Scientist: The starting design is a 64-residue minibinder against a bacterial 2-amino-4-hydroxy-6-hydroxymethyldihydropteridine pyrophosphokinase.

Target: MGSNLGEPEVNLYRAHQALAGLDQITMGKCSPVYRTDPQDDRNQPWFANQVVQLYCAPRCTPLGLLRALLDIEKDMGRTRLRPQGPRLIDLDLLLFDGRCLQTPELILPHPRMTTRAFVLVPLRDIAPGLTFPDGRTVAVVLSGLSYTLEGRSIRQA

Starting design: MKDKDDYIIFIKIKPKKKKGDDYSELFKFEHDPEKNEITMEFAYYDKNGKELKSKTYKYKLKKK

Backbone model:
């Protein structure tokens, strides 16, 4: 059973299964998975990065979804008894339709997404026509970043 | 008629690798919403980067 915590195919499955199991949620488009180099973790070669669309019933609120995502991170990031290991998975809420939200708990669009190629590249794959509140498309924002993309590998200075 | 509220989320997964361990790489991910299935294709490498095999995984996602 210990191998399930380190196997990327199992962890990707578990994440998508947890999302698909959420009440009032239907899975939409899933981007290809892209890899990036680890920042400061020499024991890891890279991260798997993906953007996913979710369709939500009107009674599904942004804060309710945020809490569900945090619960999934918690359940996946720690083994039984909640050991103090590094997080296995990060789930970030990026966008809610075309709306802006600014509350103490949640800011949408996600405040750091426009500076991260590993978010914007997969986002472009599933939402190429998306515009940010300032009117720029994903492609325009991405063109302003210094990064390389080779196949499914992203490097950003 | 899908005028539902759309959310877009970002997933980052930290693949576990220890120094000197074999590792894997994902090169294909597909989602079939009609079958509620995901398909993933992985390549597996030894510690020196030599490809050992590739394998396709297909999972049915369980509805709540």
């Amino acid at each position: 059973m210990g191998s399930n915590l380190g196997e990327p195919e199992v962890n990707l499955y578990r994440a998508h299964q947890a999302l698909a199991g959420l009440d009032q949620i239907t899975m939409g488009k899933c981007s290809p998975v892209y890899r990036t180099d680890p920042q400061d973790d020499r024991n890891q070669p890279w991260f798997a990065n993906q953007v996913v669309q979710l369709y939500c019933a009107p009674r599904c609120t942004p804060l309710g979804l945020l809490r569900a995502l945090l619960d999934i991170e918690k359940d996946m990031g720690r083994t039984r008894l909640r050991p103090q290991g590094p997080r296995l998975i990060d789930l970030d809420l990026l966008l809610f339709d075309g709306r802006c939200l600014q509350t103490p708990e949640l800011i949408l669009p996600h405040p750091r997404m426009t500076t991260r190629a590993f978010v914007l590249v997969p986002l472009r794959d599933i939402a190429p026509g998306l515009t940010f509140p300032d009117g720029r498309t994903v492609a325009v924002v991405l063109s302003g970043l210094s990064y390389t993309l080779e196949g499914r590998s992203i490097r950003q200075a | 008629m899908k005028d539902k509220d759309d959310y877009i989320i970002f997933i980052k997964i930290k693949p576990k690798k220890k120094k000197g361990d074999d590792y894997s790489e994902l090169f294909k991910f597909e989602h079939d919403p009609e079958k509620n299935e995901i398909t993933m294709e992985f390549a597996y490498y030894d510690k020196n980067g030599k490809e050992l095999k590739s394998k396709t995984y297909k999972y049915k996602l369980k509805k709540k």

How does it sit?

Colleague: The binder's first strand, D5 to I13, runs between two target strands, hydrogen bonding to both backbones. Its other strands and tail cover the target helix bearing E9, Y13 and H16. All structures and binding outcomes here are computed, not measured. Each variant is made from the best design so far and compared with it, and only improvements carry forward.

Scientist: Is binding lost with Y7W?

Colleague: No, it's predicted to be preserved. Binder Y7 lies among target C56, P62, L65, L93 and F96. Tryptophan keeps those neighbors, trading a hydrogen bond to target C60 for side-chain contact with C60 and T61. Either aromatic ring seems to suit this greasy pocket.

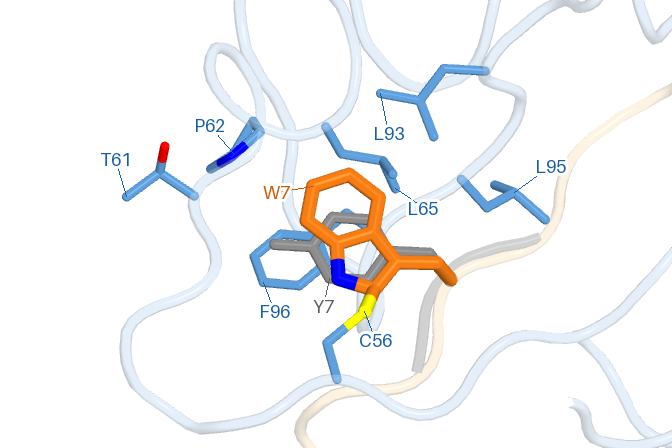
Y7W near target C56, P62, L65 and F96, with the old side chain gray, the new one orange and target residues blue. Dashes in these pictures mark polar contacts in a single prediction; a bond that most other predictions lack is treated as absent in the text.

Scientist: Would I8L hurt how this binder sticks to the target?

Colleague: No, the prediction shows no real effect. Leucine keeps this first-strand position's backbone bonds and its contacts with target L95 and L123. It also reaches target V51 and Q53, without evident benefit.

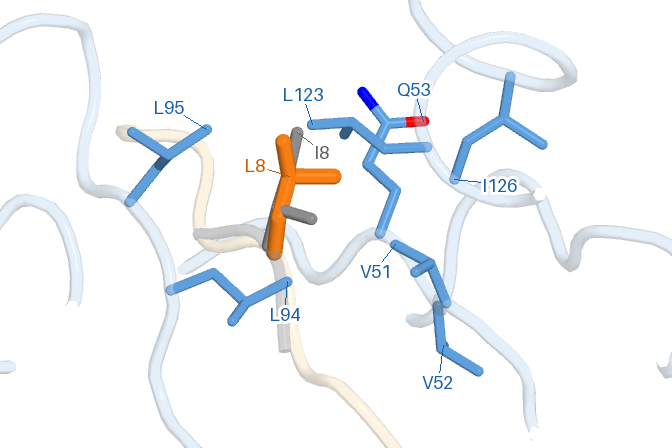
I8L with target V51, Q53, L95 and L123.

Scientist: Does K14S+K64R weaken or strengthen the association?

Colleague: Neither, as modelled. Binder K14, just past the first strand, forms a salt bridge with target D41; serine instead hydrogen bonds to target N49. In the tail, arginine swaps target G21 and D23 for a bond to T26. The binder also repositions, with its Y7 replacing D5 as backbone partner of target C56.

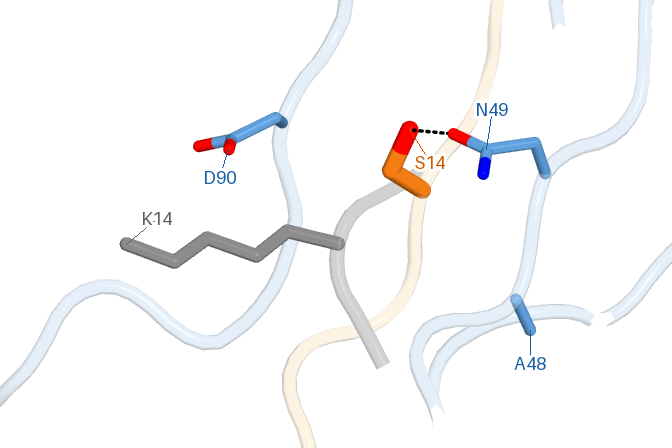
K14S with target A48, N49 and D90, the old binder overlaid on the new pose.

Scientist: Hypothetically, would F29L make binding worse or better?

Colleague: Far worse, by prediction. Binder F29, on the second strand, nestles among target H16, C30, V33 and Q50. With leucine, the binder can't be placed reliably, so there are no new contacts to interpret. The broad, flat ring may be needed to fill that space.

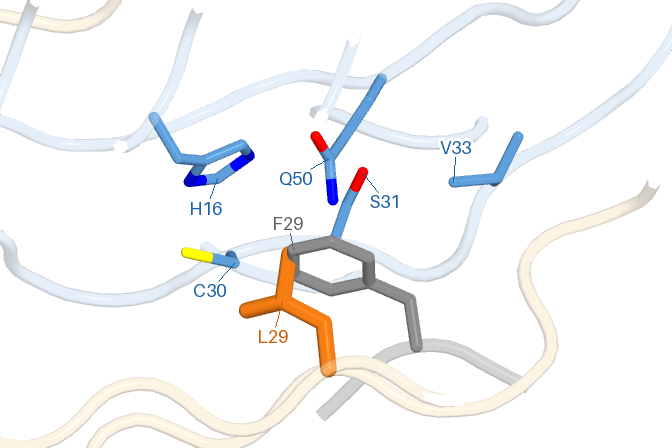
F29L with target H16, C30, V33 and Q50.

Scientist: Is L26V deleterious to binding?

Colleague: No, it's predicted to be advantageous. On the second strand, leucine touches target V33, while valine touches both V33 and E9. Binder S24 also gains a hydrogen bond to target E9. Valine favors strands, and its shorter side chain may let this stretch settle against the helix. This becomes the best design so far.

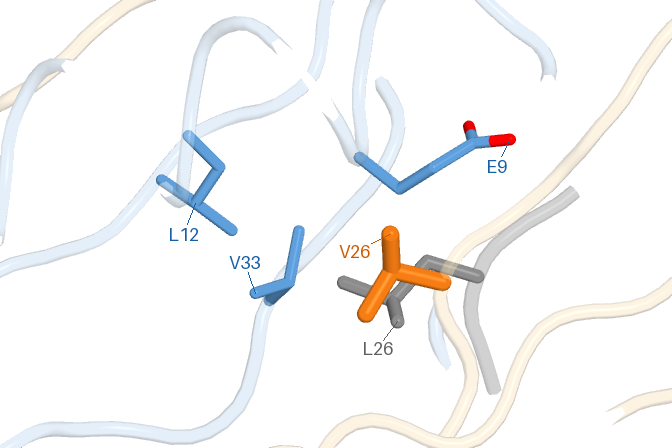
L26V with target E9, L12 and V33.

Scientist: Is binding lost with K17G?

Colleague: No, it's expected to hold. In the binder's long loop, lysine only grazes target P45, and glycine brushes the target's L5 to N11 stretch. The binder shifts, again pairing its Y7 with target C56, for no net gain.

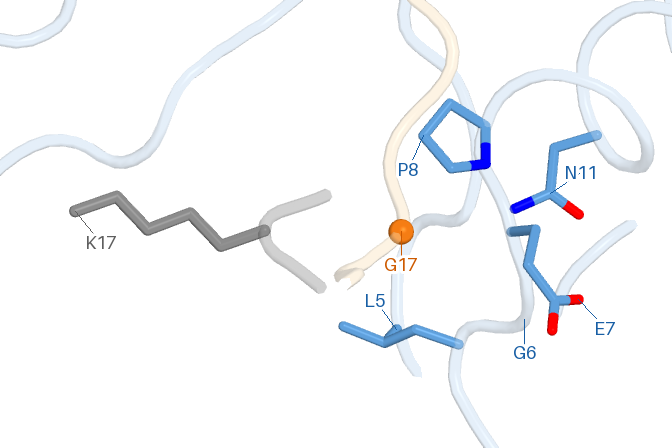
K17G with target L5, G6, E7, P8 and N11, the old binder overlaid on the new pose.

Scientist: Would F42A hurt how it sticks?

Colleague: No, it's predicted to help, actually. Both side chains touch target E9 from the third strand, and with alanine, binder Y59 gains a hydrogen bond to target H16. Perhaps a bulky ring beside that charged glutamate hinders seating along the helix. F42A joins L26V in the best design so far.

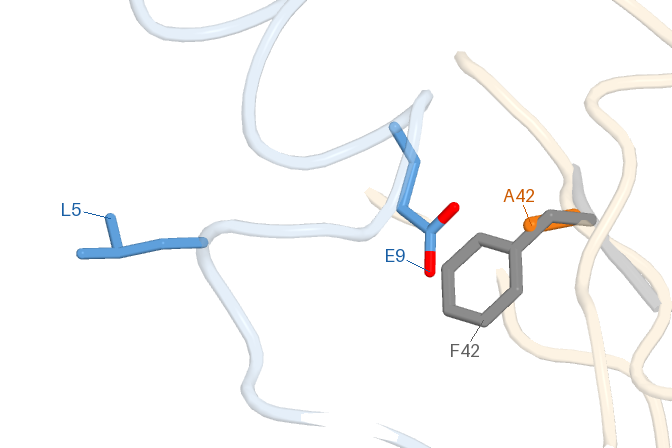
F42A with target L5 and E9.

Scientist: Does K17G+K28G weaken or strengthen the association?

Colleague: It's modelled to strengthen it. Neither lysine holds a lasting target contact, nor does the new G28 on the second strand. Binder G17 makes a backbone hydrogen bond to target N4, and binder K19 pairs with target N43. Glycine's flexibility may help the loop reach them, but K17G alone was neutral before F42A, so neither edit can take sole credit. Both enter the best design so far.

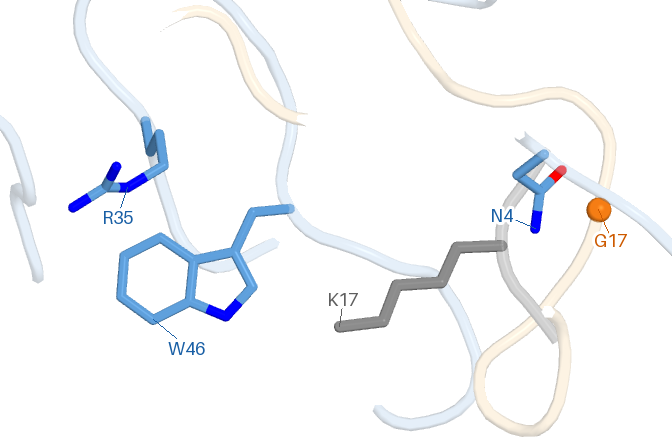
K17G with target N4, R35 and W46.

Scientist: Hypothetically, would F29R make binding worse or better?

Colleague: The prediction is much worse. Arginine keeps target C30 and bonds to the backbone of G28, but loses the ring's contacts with H16, V33 and Q50. Together with F29L, that suggests neither a smaller hydrophobe nor a long, charged chain replaces phenylalanine.

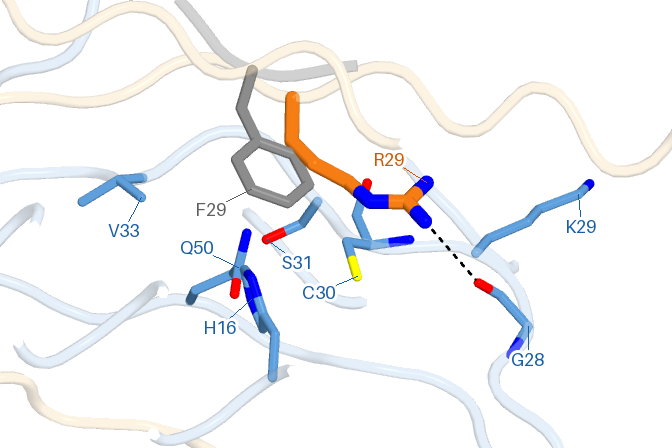
F29R with target H16, G28, C30, V33 and Q50.

Scientist: Is L61R deleterious?

Colleague: Yes, strongly so in the prediction. In the binder's tail, arginine touches the same target H16, A20 and M27 as leucine, so those contacts don't explain it. A charge may be costly on this largely nonpolar patch, and neighboring binder K60 loses its backbone bond to target Q17.

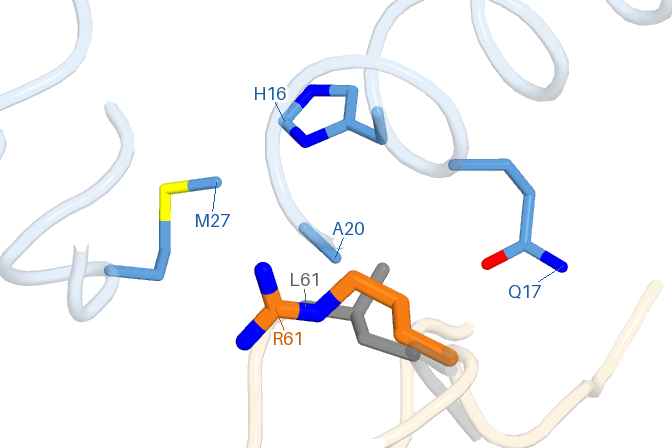
L61R with target H16, Q17, A20 and M27.

Scientist: Is binding lost with I9M+Y59N?

Colleague: Yes, predicted binding declines sharply. Binder I9 sits among target L19, V52, L54, L69 and L93. Methionine lies by target L54, C56, L65 and F96 instead, its backbone pairing with L54 rather than V52, so the strand has slipped. On the fourth strand, N59 stays against target Y13 but lacks tyrosine's bond to H16. Either edit could contribute.

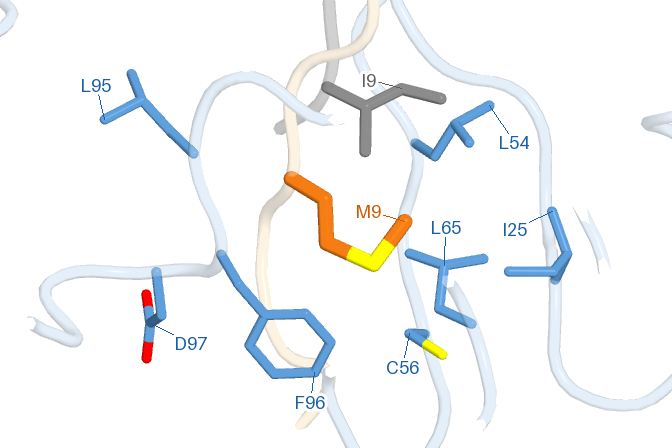
I9M with target L54, C56, L65 and F96, the old binder overlaid on the new pose.

Scientist: Would E25W hurt how it sticks?

Colleague: Yes, it's predicted to hurt badly. Binder E25, on the second strand, forms a salt bridge with target R35. Tryptophan lies against target R35 and R152 but cannot balance their charge, which plausibly explains the drop. The salt bridge from binder K12 to target D90 goes too.

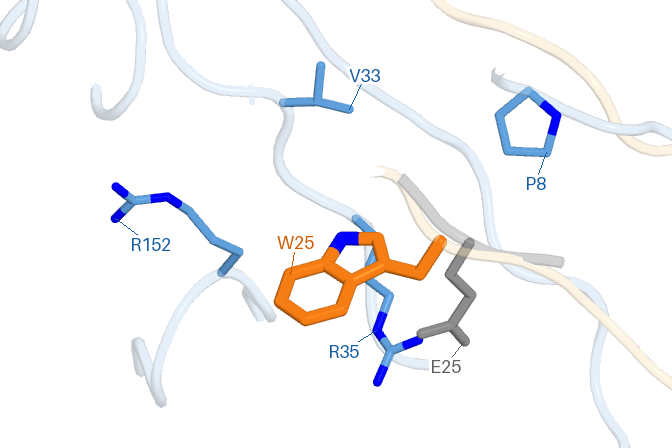
E25W with target R35 and R152.

Scientist: On the current design, does I8L weaken or strengthen the association?

Colleague: It's expected to weaken it. Leucine keeps the backbone bonds and target L95, and adds Q53, but this time loses L123. Earlier it retained that hydrophobic contact and was neutral, which may explain the difference. A tolerated swap can become costly after other edits.

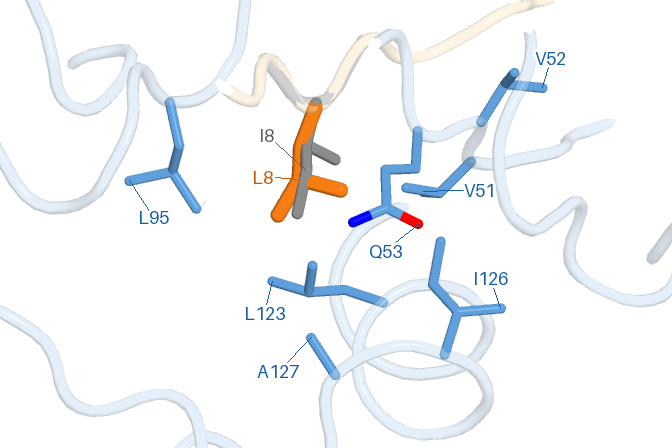
I8L with target Q53, L95 and L123.

Scientist: Hypothetically, would I9A make binding worse or better?

Colleague: Worse, as computed. Alanine gives up isoleucine's hydrophobic cluster for contact with target F96, and the strand slips to pair position 9 with target L54. Since the strand also slips with the longer methionine, isoleucine's branched shape may matter as well as its size.

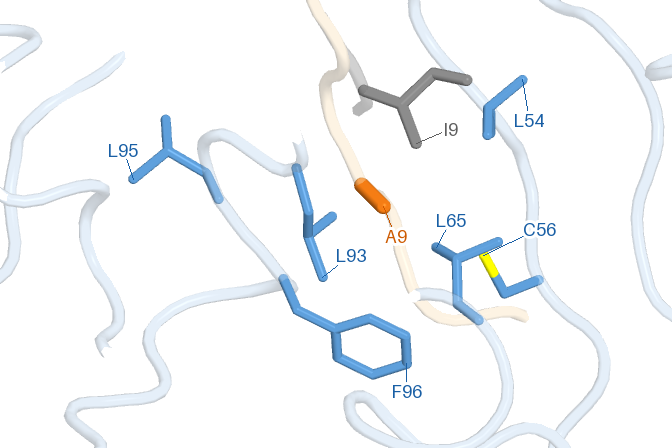
I9A with target L54, L93 and F96, the old binder overlaid on the new pose.

Scientist: Is K16W+L61H deleterious?

Colleague: Yes, severely, according to the prediction. In the long loop, tryptophan exchanges lysine's contacts with target E7 and L88 for L5, P86 and a backbone bond to G6. Histidine keeps target A20 and M27 and hydrogen bonds to H16. Binder K12 loses its salt bridge to target D90. The edits can't be separated, though a polar residue at 61 echoes L61R.

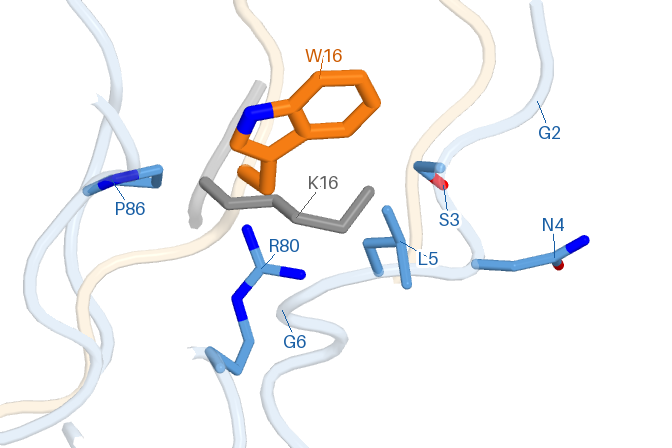
K16W with target L5, G6 and P86.

Scientist: Is binding lost with D6F?

Colleague: No, modelled binding is preserved. Binder D6, early in the first strand, hydrogen bonds to target Q53 but sits near the like-charged D97. Phenylalanine removes both the bond and the repulsion, and rests against target Q53, Y55 and D97. Those effects may cancel.

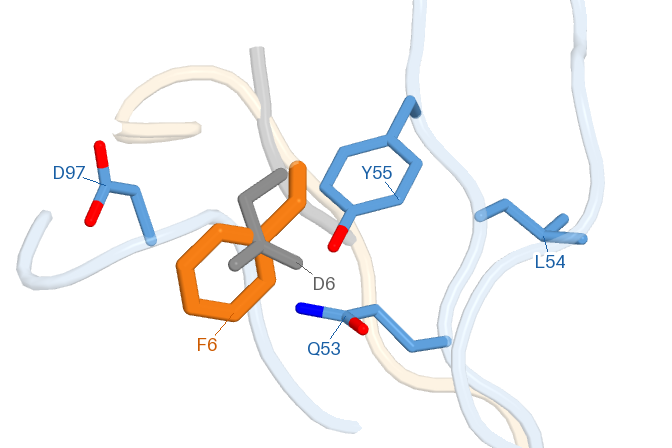
D6F with target Q53, Y55 and D97.

Scientist: Would Y59H hurt how it sticks?

Colleague: No, little change is predicted. Histidine stays against target Y13 but loses the hydrogen bond to H16, while binder I38, M40 and L61 gain contact with Y13. That bond appears dispensable here.

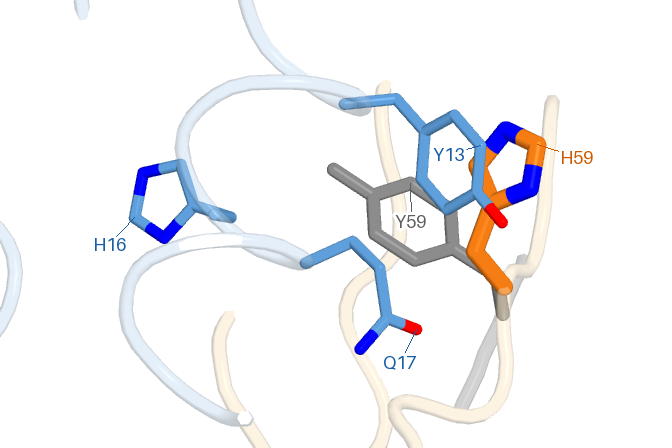
Y59H with target Y13, H16 and Q17.

Scientist: Does D5G+I11V weaken or strengthen the association?

Colleague: It weakens it, in the prediction. Binder D5 pairs with the backbone of target C56 and touches F96, whereas glycine only skims them. Further along, valine keeps target L91 and its backbone bond to Q50, but exchanges contact with V52 for Q50 and I89. A looser strand end or a smaller buried side chain could be responsible.

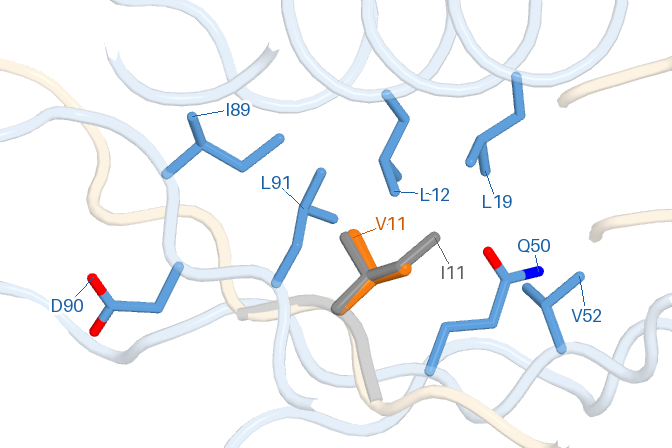
I11V with target Q50, V52, I89 and L91.

Scientist: Which design is best overall?

Colleague: The one carrying K17G+L26V+K28G+F42A. It's predicted to bind far better than the starting design, with a confidently modelled interface.

Final design: MKDKDDYIIFIKIKPKGKKGDDYSEVFGFEHDPEKNEITMEAAYYDKNGKELKSKTYKYKLKKK

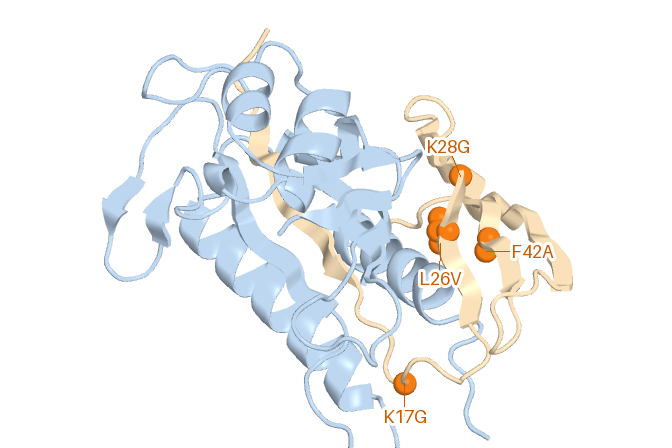
The final complex, target pale blue and binder pale orange, with side chains that differ from the start as orange spheres.

Scientist: So what does this target want from a binder?

Colleague: The predictions favor a strand paired with target A48 to C56 on one side and L88 to D97 on the other, carrying hydrophobic side chains. That means an aromatic at binder position 7, isoleucine at 8 reaching target L123, and isoleucine at 9 filling the cluster around target L19 and L69. Binder F10 and I11 add nonpolar contacts, though neither is tested alone.

Beyond that strand, they favor phenylalanine at binder position 29, glutamate at 25 opposite target R35, and leucine at 61 against target A20 and M27. Near target E9, smaller side chains do better: valine at binder 26 and alanine at 42. Glycines at 17 and 28 are favored as a pair, while 6 and 59 allow some variation.

The changes to avoid, on these predictions, are replacing binder F29, shrinking I9, putting a charge at 61 and trading the E25 salt bridge for bulk.